Reading an antibody interface one side chain at a time

The surface this antibody covers is made of two short stretches of helix, the loop between them and the end of the chain. It mixes hydrophobic side chains with charged ones and exposed backbone, and it belongs to a phosphopantetheine attachment site domain from Saccharopolyspora.

The target sequence is: MRNETALHEIFRGLGVADEEIQADTRLQADLGLDSTEITALELELERRFGVRIDLWSAADFSVADLDVLIEGR

The starting antibody Fv is: VH: EVQLVQSGAEVKKPGESLKISCKGSGYTSTKQFIGWVRQMPGKGLEWMGDIQPLVNYIYYSEKFKVQVTISADKSISTAYLQWSSLKASDTAMYYCARGSDDVPYAYVYWGQGTLVTVSS VL: DIVMTQTPLSLSVTPGQPASISCRSSQSLLIGGEEKFFHWYLQKPGQSPQLLIYEVSNRYEGVPDRFSGSGSGTDFTLKISRVEAEDVGVYYCMQNLYELPTFGQGTKVEIK

Predicted complex (target, then binder):
């Protein structure tokens, strides 16, 4: 089972409550994050994990997808 | 006993297409990116790009971005590196590599390499 | 791209003597107080590269304790306390910051 504490902290900084987040929660479709919020998320992931992820791709990633992308790097 | 087994050596002519493979086995997790590394004869290692097969997320080195296509078939634990039109300068050894769950930011496992020779 | 510069590019060592290889990155690899993004590899003649040291200073499984890594930020060093014949090959540093890995040019180590 994954530890999502760091992701939850990042999402709280964007104004997303822990209760809004499930593994299958989609960043755009479910959370409604716009391009500015996605950019802020990308920057925070870079700051915390040293990774650069393009989250504004054709795919609308879930929280679980973020875990895979971060954990794999 | 994780293994990355690459497809065999290739001898090709300029302008031909080619797709080489890297198959993982031995309880290989799909969590890790599979990277491709080029080594030209007598030269050093160059990172070309990688793929996360579970979510189909692909990074390319800028040098290789328009020269090759990286893909994967997660149902058979296989990553691919592909050229639509080979050049003599593509003559090189090509390695695939991946990290492990415990050491995710380094290349822990390496394939045996695929020698590609492109000559007229 | 982050450029990794190794020195020396070639090293000829008497068996049993120490060797030292430096690697400098064009940007700091320290992020969030972590040094997780710098590694050393050895490629023996005719073989695939193999992981030697990960995350600056951690020896990978089976790597002898005569190998040690150190450094931080932009400057990193690999030391071999007593070079043996089996240590012959090319040593590469690698950074994996920002999902865009780069290798140093390699340092060829030979026995003289």
């Amino acid at each position: 089972m994954r530890n999502e504490t760091a992701l939850h902290e990042i999402f709280r900084g964007l104004g997303v409550a822990d209760e809004e987040i499930q593994a299958d929660t989609r960043l755009q479709a479910d959370l409604g994050l716009d391009s500015t919020e996605i950019t802020a998320l990308e920057l925070e992931l870079e700051r915390r994990f040293g990774v650069r992820i393009d989250l504004w791709s054709a795919a609308d990633f879930s929280v679980a997808d973020l875990d895979v992308l971060i954990e794999g790097r | 006993e994780v293994q990355l087994v690459q497809s065999g050596a290739e001898v090709k002519k300029p302008g031909e297409s080619l797709k080489i493979s890297c198959k993982g086995s031995g309880y290989t997790s799909t969590k890790q990116f599979i990277g491709w590394v080029r080594q030209m004869p007598g030269k050093g290692l160059e990172w070309m790009g990688d793929i996360q097969p579970l979510v189909n997320y692909i990074y390319y080195s800028e040098k290789f971005k328009v020269q090759v296509t990286i893909s994967a078939d997660k149902s058979i634990s296989t990553a691919y590196l592909q050229w639509s039109s080979l050049k003599a300068s593509d003559t090189a050894m090509y390695y695939c590599a991946r990290g492990s769950d415990d050491v995710p930011y380094a290349y822990v496992y390496w394939g045996q390499g695929t020698l590609v020779t492109v000559s007229s | 791209d982050i450029v990794m510069t190794q020195t020396p590019l070639s090293l000829s060592v008497t068996p049993g003597q120490p060797a030292s290889i430096s690697c400098r990155s064009s940007q700091s690899l320290l992020i969030g107080g972590e040094e997780k993004f710098f590694h050393w590899y050895l490629q023996k003649p005719g073989q695939s590269p193999q992981l030697l040291i990960y995350e600056v200073s951690n020896r990978y499984e089976g790597v002898p304790d005569r190998f040690s890594g150190s450094g931080s930020g932009t400057d990193f060093t690999l030391k071999i306390s007593r070079v043996e014949a089996e240590d012959v090959g090319v040593y590469y540093c690698m950074q994996n910051l920002y999902e865009l890995p780069t290798f140093g040019q390699g340092t060829k180590v030979e026995i003289k």

Every structure here is predicted, and every verdict on binding is computed from those models rather than measured. Binder residues carry H: for the heavy chain or L: for the light chain, and target residues have no prefix. Numbering runs sequentially along each chain. Each mutant is built on and compared with the current lead, the best design so far.

If we introduce L:F37L, should we expect the binder to improve? No, expect a decline. In CDR-L1, L:F37 only grazes F49 and G50, yet with leucine the complex cannot be modelled reliably. Such faint contacts do not explain the loss.

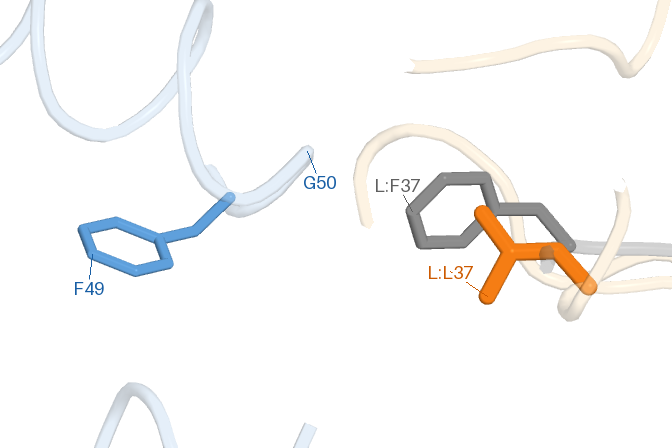
L:F37L beside target F49 and G50, with the old side chain gray, the new one orange and target residues blue. Here and below, any dashes link polar atoms that lie close in one sampled model; the text follows the consensus of the predictions, so the two can differ.

Would H:Y105K help or hurt the predicted interaction? It helps greatly. The CDR-H3 tyrosine rests against R73 and hydrogen bonds to its backbone. Lysine keeps both kinds of contact and adds a bond to the backbone of I70, at the end of a helix, where free carbonyls probably welcome a positive charge. H:Q52 and H:V55 also gain hydrophobic contacts, although H:K31 loses its salt bridge to E71. This becomes the current lead.

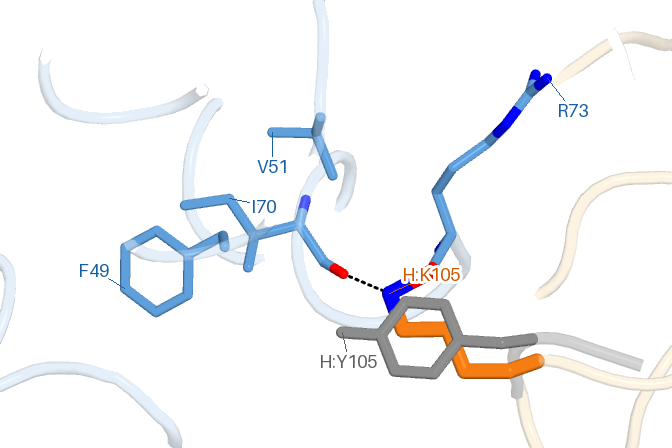
H:Y105K with target F49, V51, I70 and R73.

Is the H:K105L mutant predicted to bind worse? Yes, far worse, and no convincing complex emerges. Leucine's side chain cannot donate a hydrogen bond as lysine and tyrosine can, which suggests that the backbone around I70 and R73 needs a polar partner.

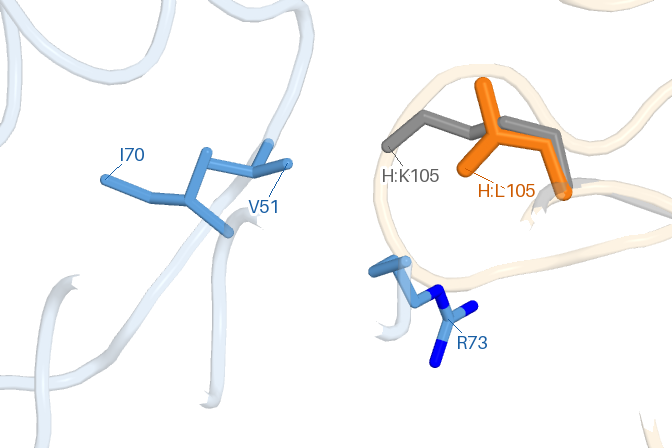
H:K105L laid onto the earlier design's pose, near target V51, I70 and R73.

Which way do H:D50K and L:I31L together shift affinity? Downward; it likely drops sharply. In the current lead, H:D50 in CDR-H2 forms a salt bridge with R73 and L:I31 in CDR-L1 touches G50. The mutant has no dependable placement. Putting a positive charge opposite arginine is a plausible cause, but the two edits are not separated.

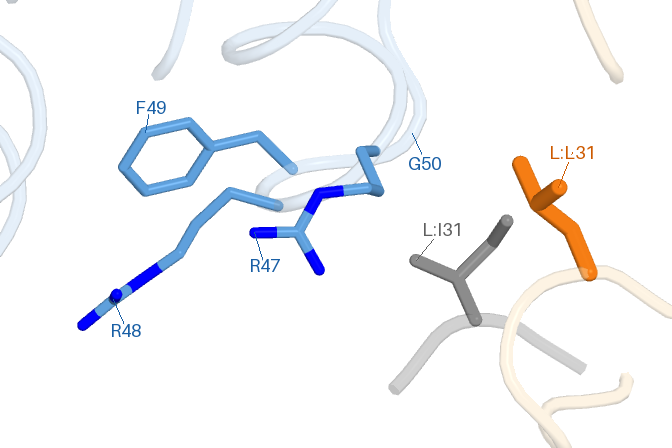
L:I31L beside target R47, R48, F49 and G50.

Should we expect an improvement from H:D50W with L:Y98D? No, expect a weaker binder. Tryptophan touches R73 but gives up the salt bridge. In CDR-L3, aspartate gains a salt bridge to R52 and a backbone hydrogen bond with R73, while losing the tyrosine's contacts with E46 and G50. The new bonds apparently fall short of replacing the old contacts, though either edit could be responsible.

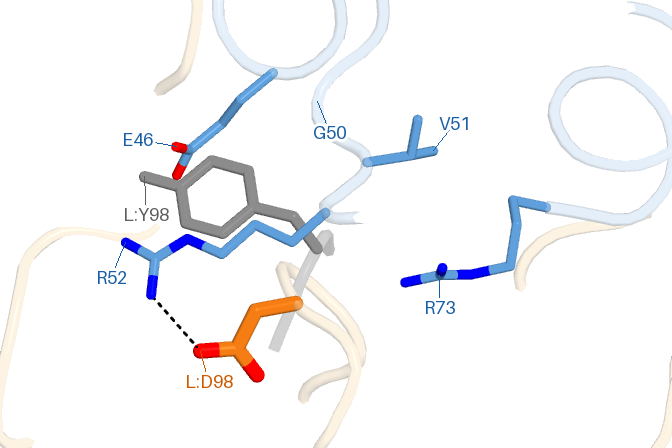
L:Y98D with target E46, G50, R52 and R73.

Would L:F37Y help or hurt in the model? It hurts. Where phenylalanine merely brushes the target, the added hydroxyl bonds to the backbone of F49, and H:K31 regains its salt bridge. However, L:I31 loses touch with G50, so the new bond may come at the cost of how CDR-L1 sits.

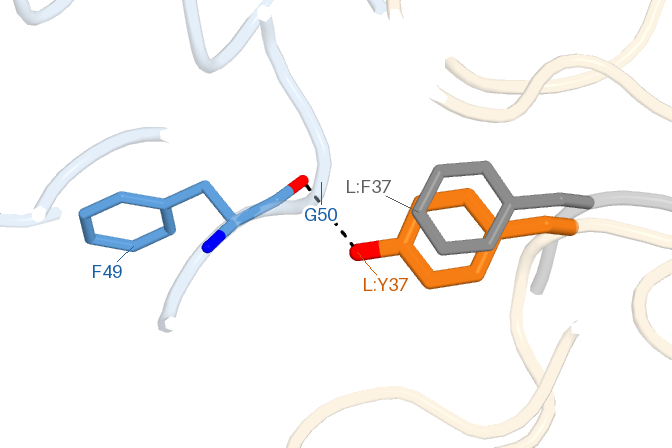
L:F37Y beside target F49 and G50.

Is H:V55K expected to weaken binding? Yes, severely. This CDR-H2 valine nestles among F61, D65, V68 and L69, and with lysine the model finds no trustworthy fit. Despite the nearby acid, the mostly hydrophobic patch seems ill suited to a long, charged side chain.

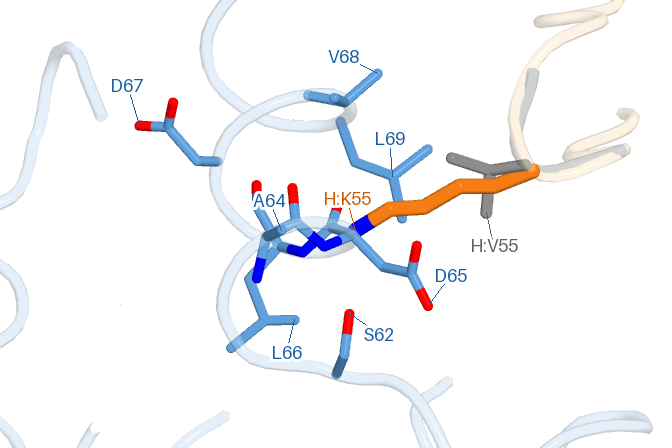
H:V55K laid onto the earlier design's pose, near target D65, V68 and L69.

In which direction do H:V55L and H:Y57N move affinity? It likely falls a long way. H:Y57, also in CDR-H2, lies against I53, F61 and L69 and hydrogen bonds to the backbone of D54. The edits remove that ring and enlarge the nearby valine, leaving no reliable complex. This mutant alone cannot tell us which matters more.

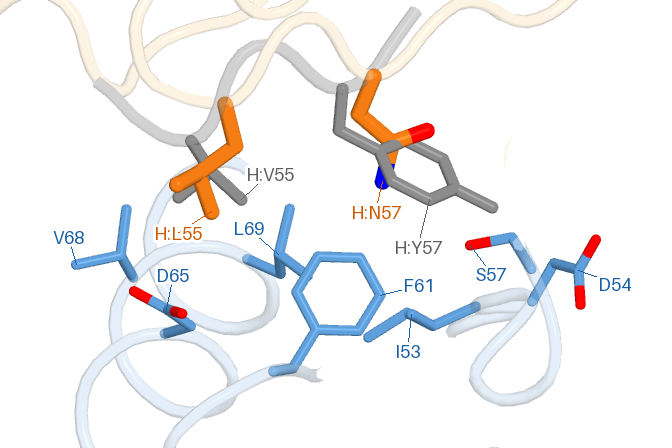
H:V55L and H:Y57N with target I53, D54, F61, V68 and L69.

If we introduce L:Y98I, should the binder improve? No, a decline is expected. Isoleucine keeps the backbone-to-backbone bond with G50 and the contact with R52, but loses the tyrosine's packing against E46 and G50. H:Y59 and L:I31 lose contacts too. The broad ring probably covers this surface better than a short, branched side chain.

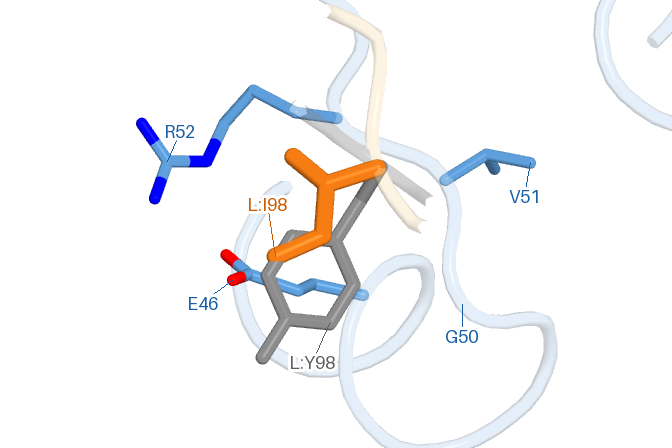
L:Y98I with target E46, G50, V51 and R52.

Does H:Y57F help or hurt predicted binding? It hurts badly. Only the hydroxyl is removed, yet the antibody can no longer be placed with confidence. That points to the hydrogen bond with the D54 backbone as an anchor that ring packing cannot replace.

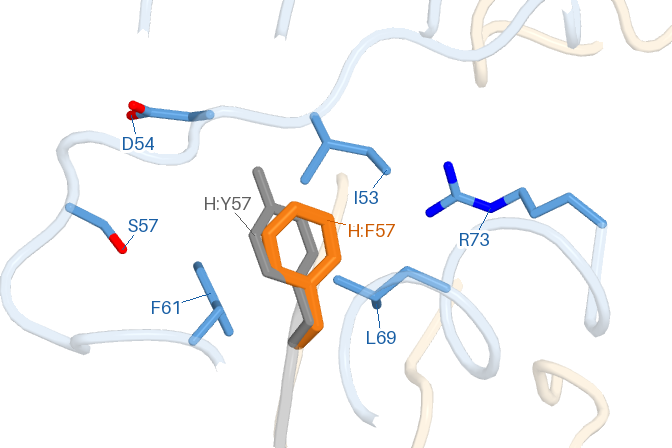
H:Y57F with target I53, D54, F61 and L69.

Is the mutant carrying H:Q52N and L:G32E predicted to bind worse? No, better. In CDR-H2, the shorter asparagine keeps L69 and lets go of V68. In CDR-L1, where glycine has no steady contact, glutamate forms a salt bridge with R47 and leans on R48. That charge pairing is the likelier source of the gain, but neither edit is tested alone. Both join H:Y105K in the current lead.

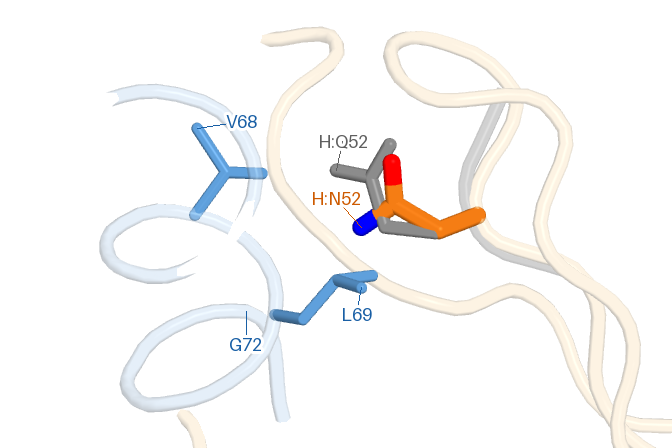
H:Q52N beside target V68, L69 and G72.

Where does H:P104W send affinity? Likely downward. The CDR-H3 proline sits against R73, whereas tryptophan meets E71 and G72. H:F33 loses its contact with G72, and H:K105 its backbone bond with R73, suggesting that the bulky ring disturbs the fit around the target's tail.

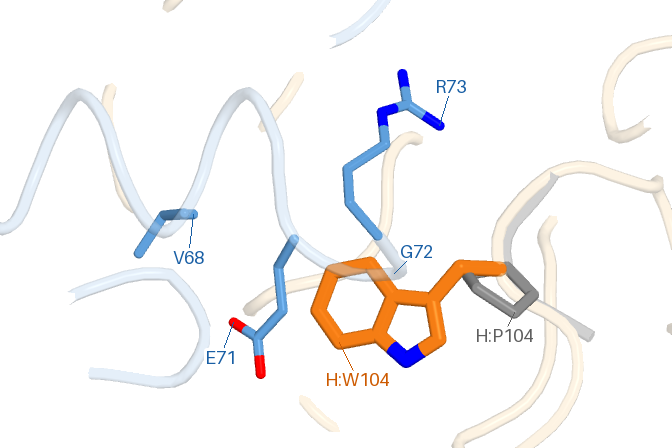
H:P104W with target V68, E71, G72 and R73.

Should H:V55R with H:Y57I give a better binder? No, expect a steep decline. Arginine forms salt bridges with D24 and D65 and a hydrogen bond to S62, while isoleucine touches D65 and L69. But neither position now reaches I53, F61 or the D54 backbone. The added polar contacts appear to be a poor trade.

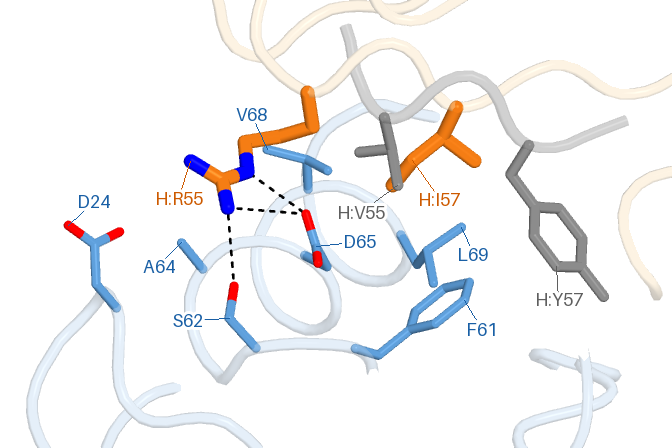
H:V55R and H:Y57I with target D24, F61, S62, D65 and L69.

Would H:Y57N alone help or hurt the modelled interaction? It hurts greatly, leaving no credible complex. Asparagine can hydrogen bond, but is probably too short to reach D54 or cover I53, F61 and L69. This edit could therefore account for the earlier loss alongside H:V55L, whose own effect stays unknown.

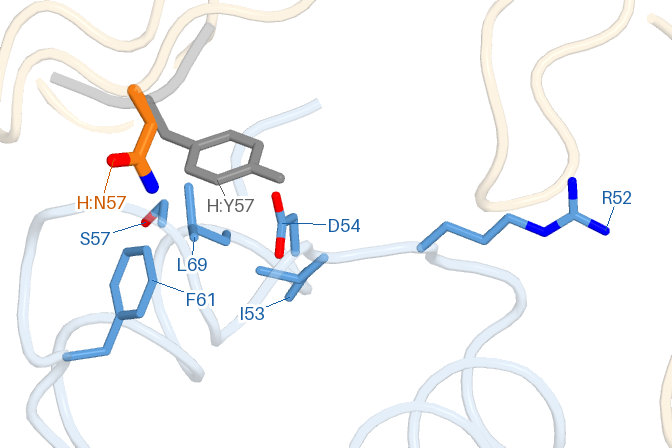
H:Y57N laid onto the earlier design's pose, near target I53, D54, F61 and L69.

Is H:L54E expected to bind the target worse? No, better. The CDR-H2 leucine touches V68, while glutamate makes no lasting contact. Elsewhere, H:K31 settles against V68 and R73 and H:D101 gains a backbone hydrogen bond with R73, as H:K105 and L:E99 give up contacts there. The gain may come from this rearrangement, but the contacts do not clearly explain it. The edit joins the current lead.

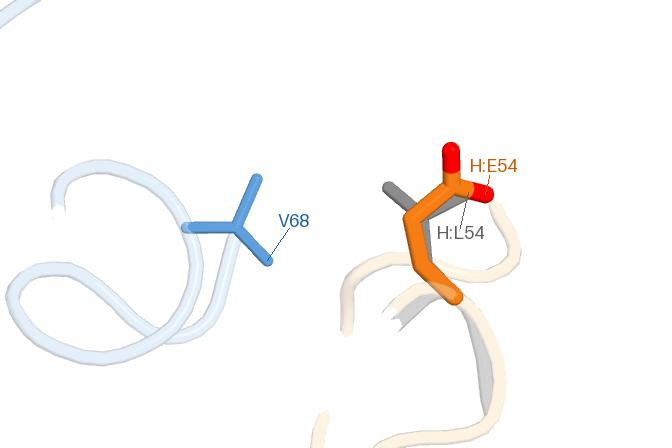
H:L54E beside target V68.

Which way does L:Y98R shift affinity? It likely drops. Arginine keeps the contacts with E46 and R52 and the backbone bond with G50, and adds a salt bridge to E46. It loses the packing against G50, however, and H:P104 and H:K105 lose contacts with R73 and E71 respectively. The ring's shape seems to matter more here than an extra charge pair.

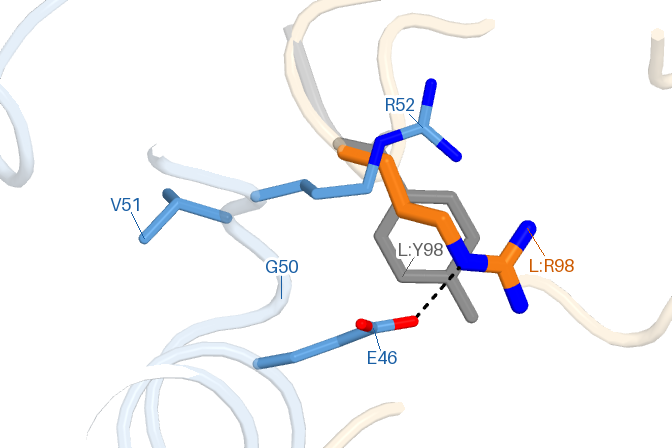
L:Y98R with target E46, G50, V51 and R52.

The best design of the series carries H:Q52N, H:L54E, H:Y105K and L:G32E. It is predicted to bind far better than the start, with a confidently modelled interface.

Its sequence is: VH: EVQLVQSGAEVKKPGESLKISCKGSGYTSTKQFIGWVRQMPGKGLEWMGDINPEVNYIYYSEKFKVQVTISADKSISTAYLQWSSLKASDTAMYYCARGSDDVPKAYVYWGQGTLVTVSS VL: DIVMTQTPLSLSVTPGQPASISCRSSQSLLIEGEEKFFHWYLQKPGQSPQLLIYEVSNRYEGVPDRFSGSGSGTDFTLKISRVEAEDVGVYYCMQNLYELPTFGQGTKVEIK

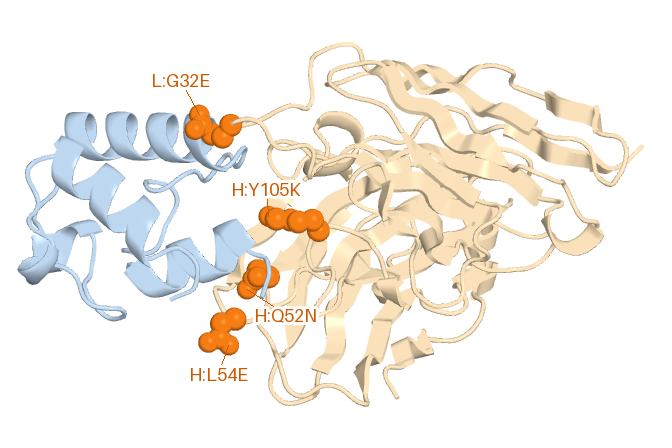
The whole final complex, with the target pale blue, the binder pale orange and the side chains that differ from the start as orange spheres.

Against this target, the predictions favor a compact hydrophobic valine at H:55 on the patch formed by F61, V68 and L69, and beside it a tyrosine at H:57, whose ring packs while its hydroxyl reaches the D54 backbone. They favor lysine at H:105 to meet the helix end at I70, tyrosine at L:98 to span E46, G50 and R52, and phenylalanine at L:37. Glutamate is preferred to leucine at H:54, and glutamate at L:32 facing R47 does well, at least together with asparagine at H:52.

The same predictions argue against long, positive side chains at H:55, leucine at H:105, a bulky ring at H:104 and replacing either of those tyrosines. Aspartate is the safer choice at H:50, though that evidence comes only from paired edits. Above all, they discourage giving up close packing or a bond to the target's backbone for the sake of a new salt bridge.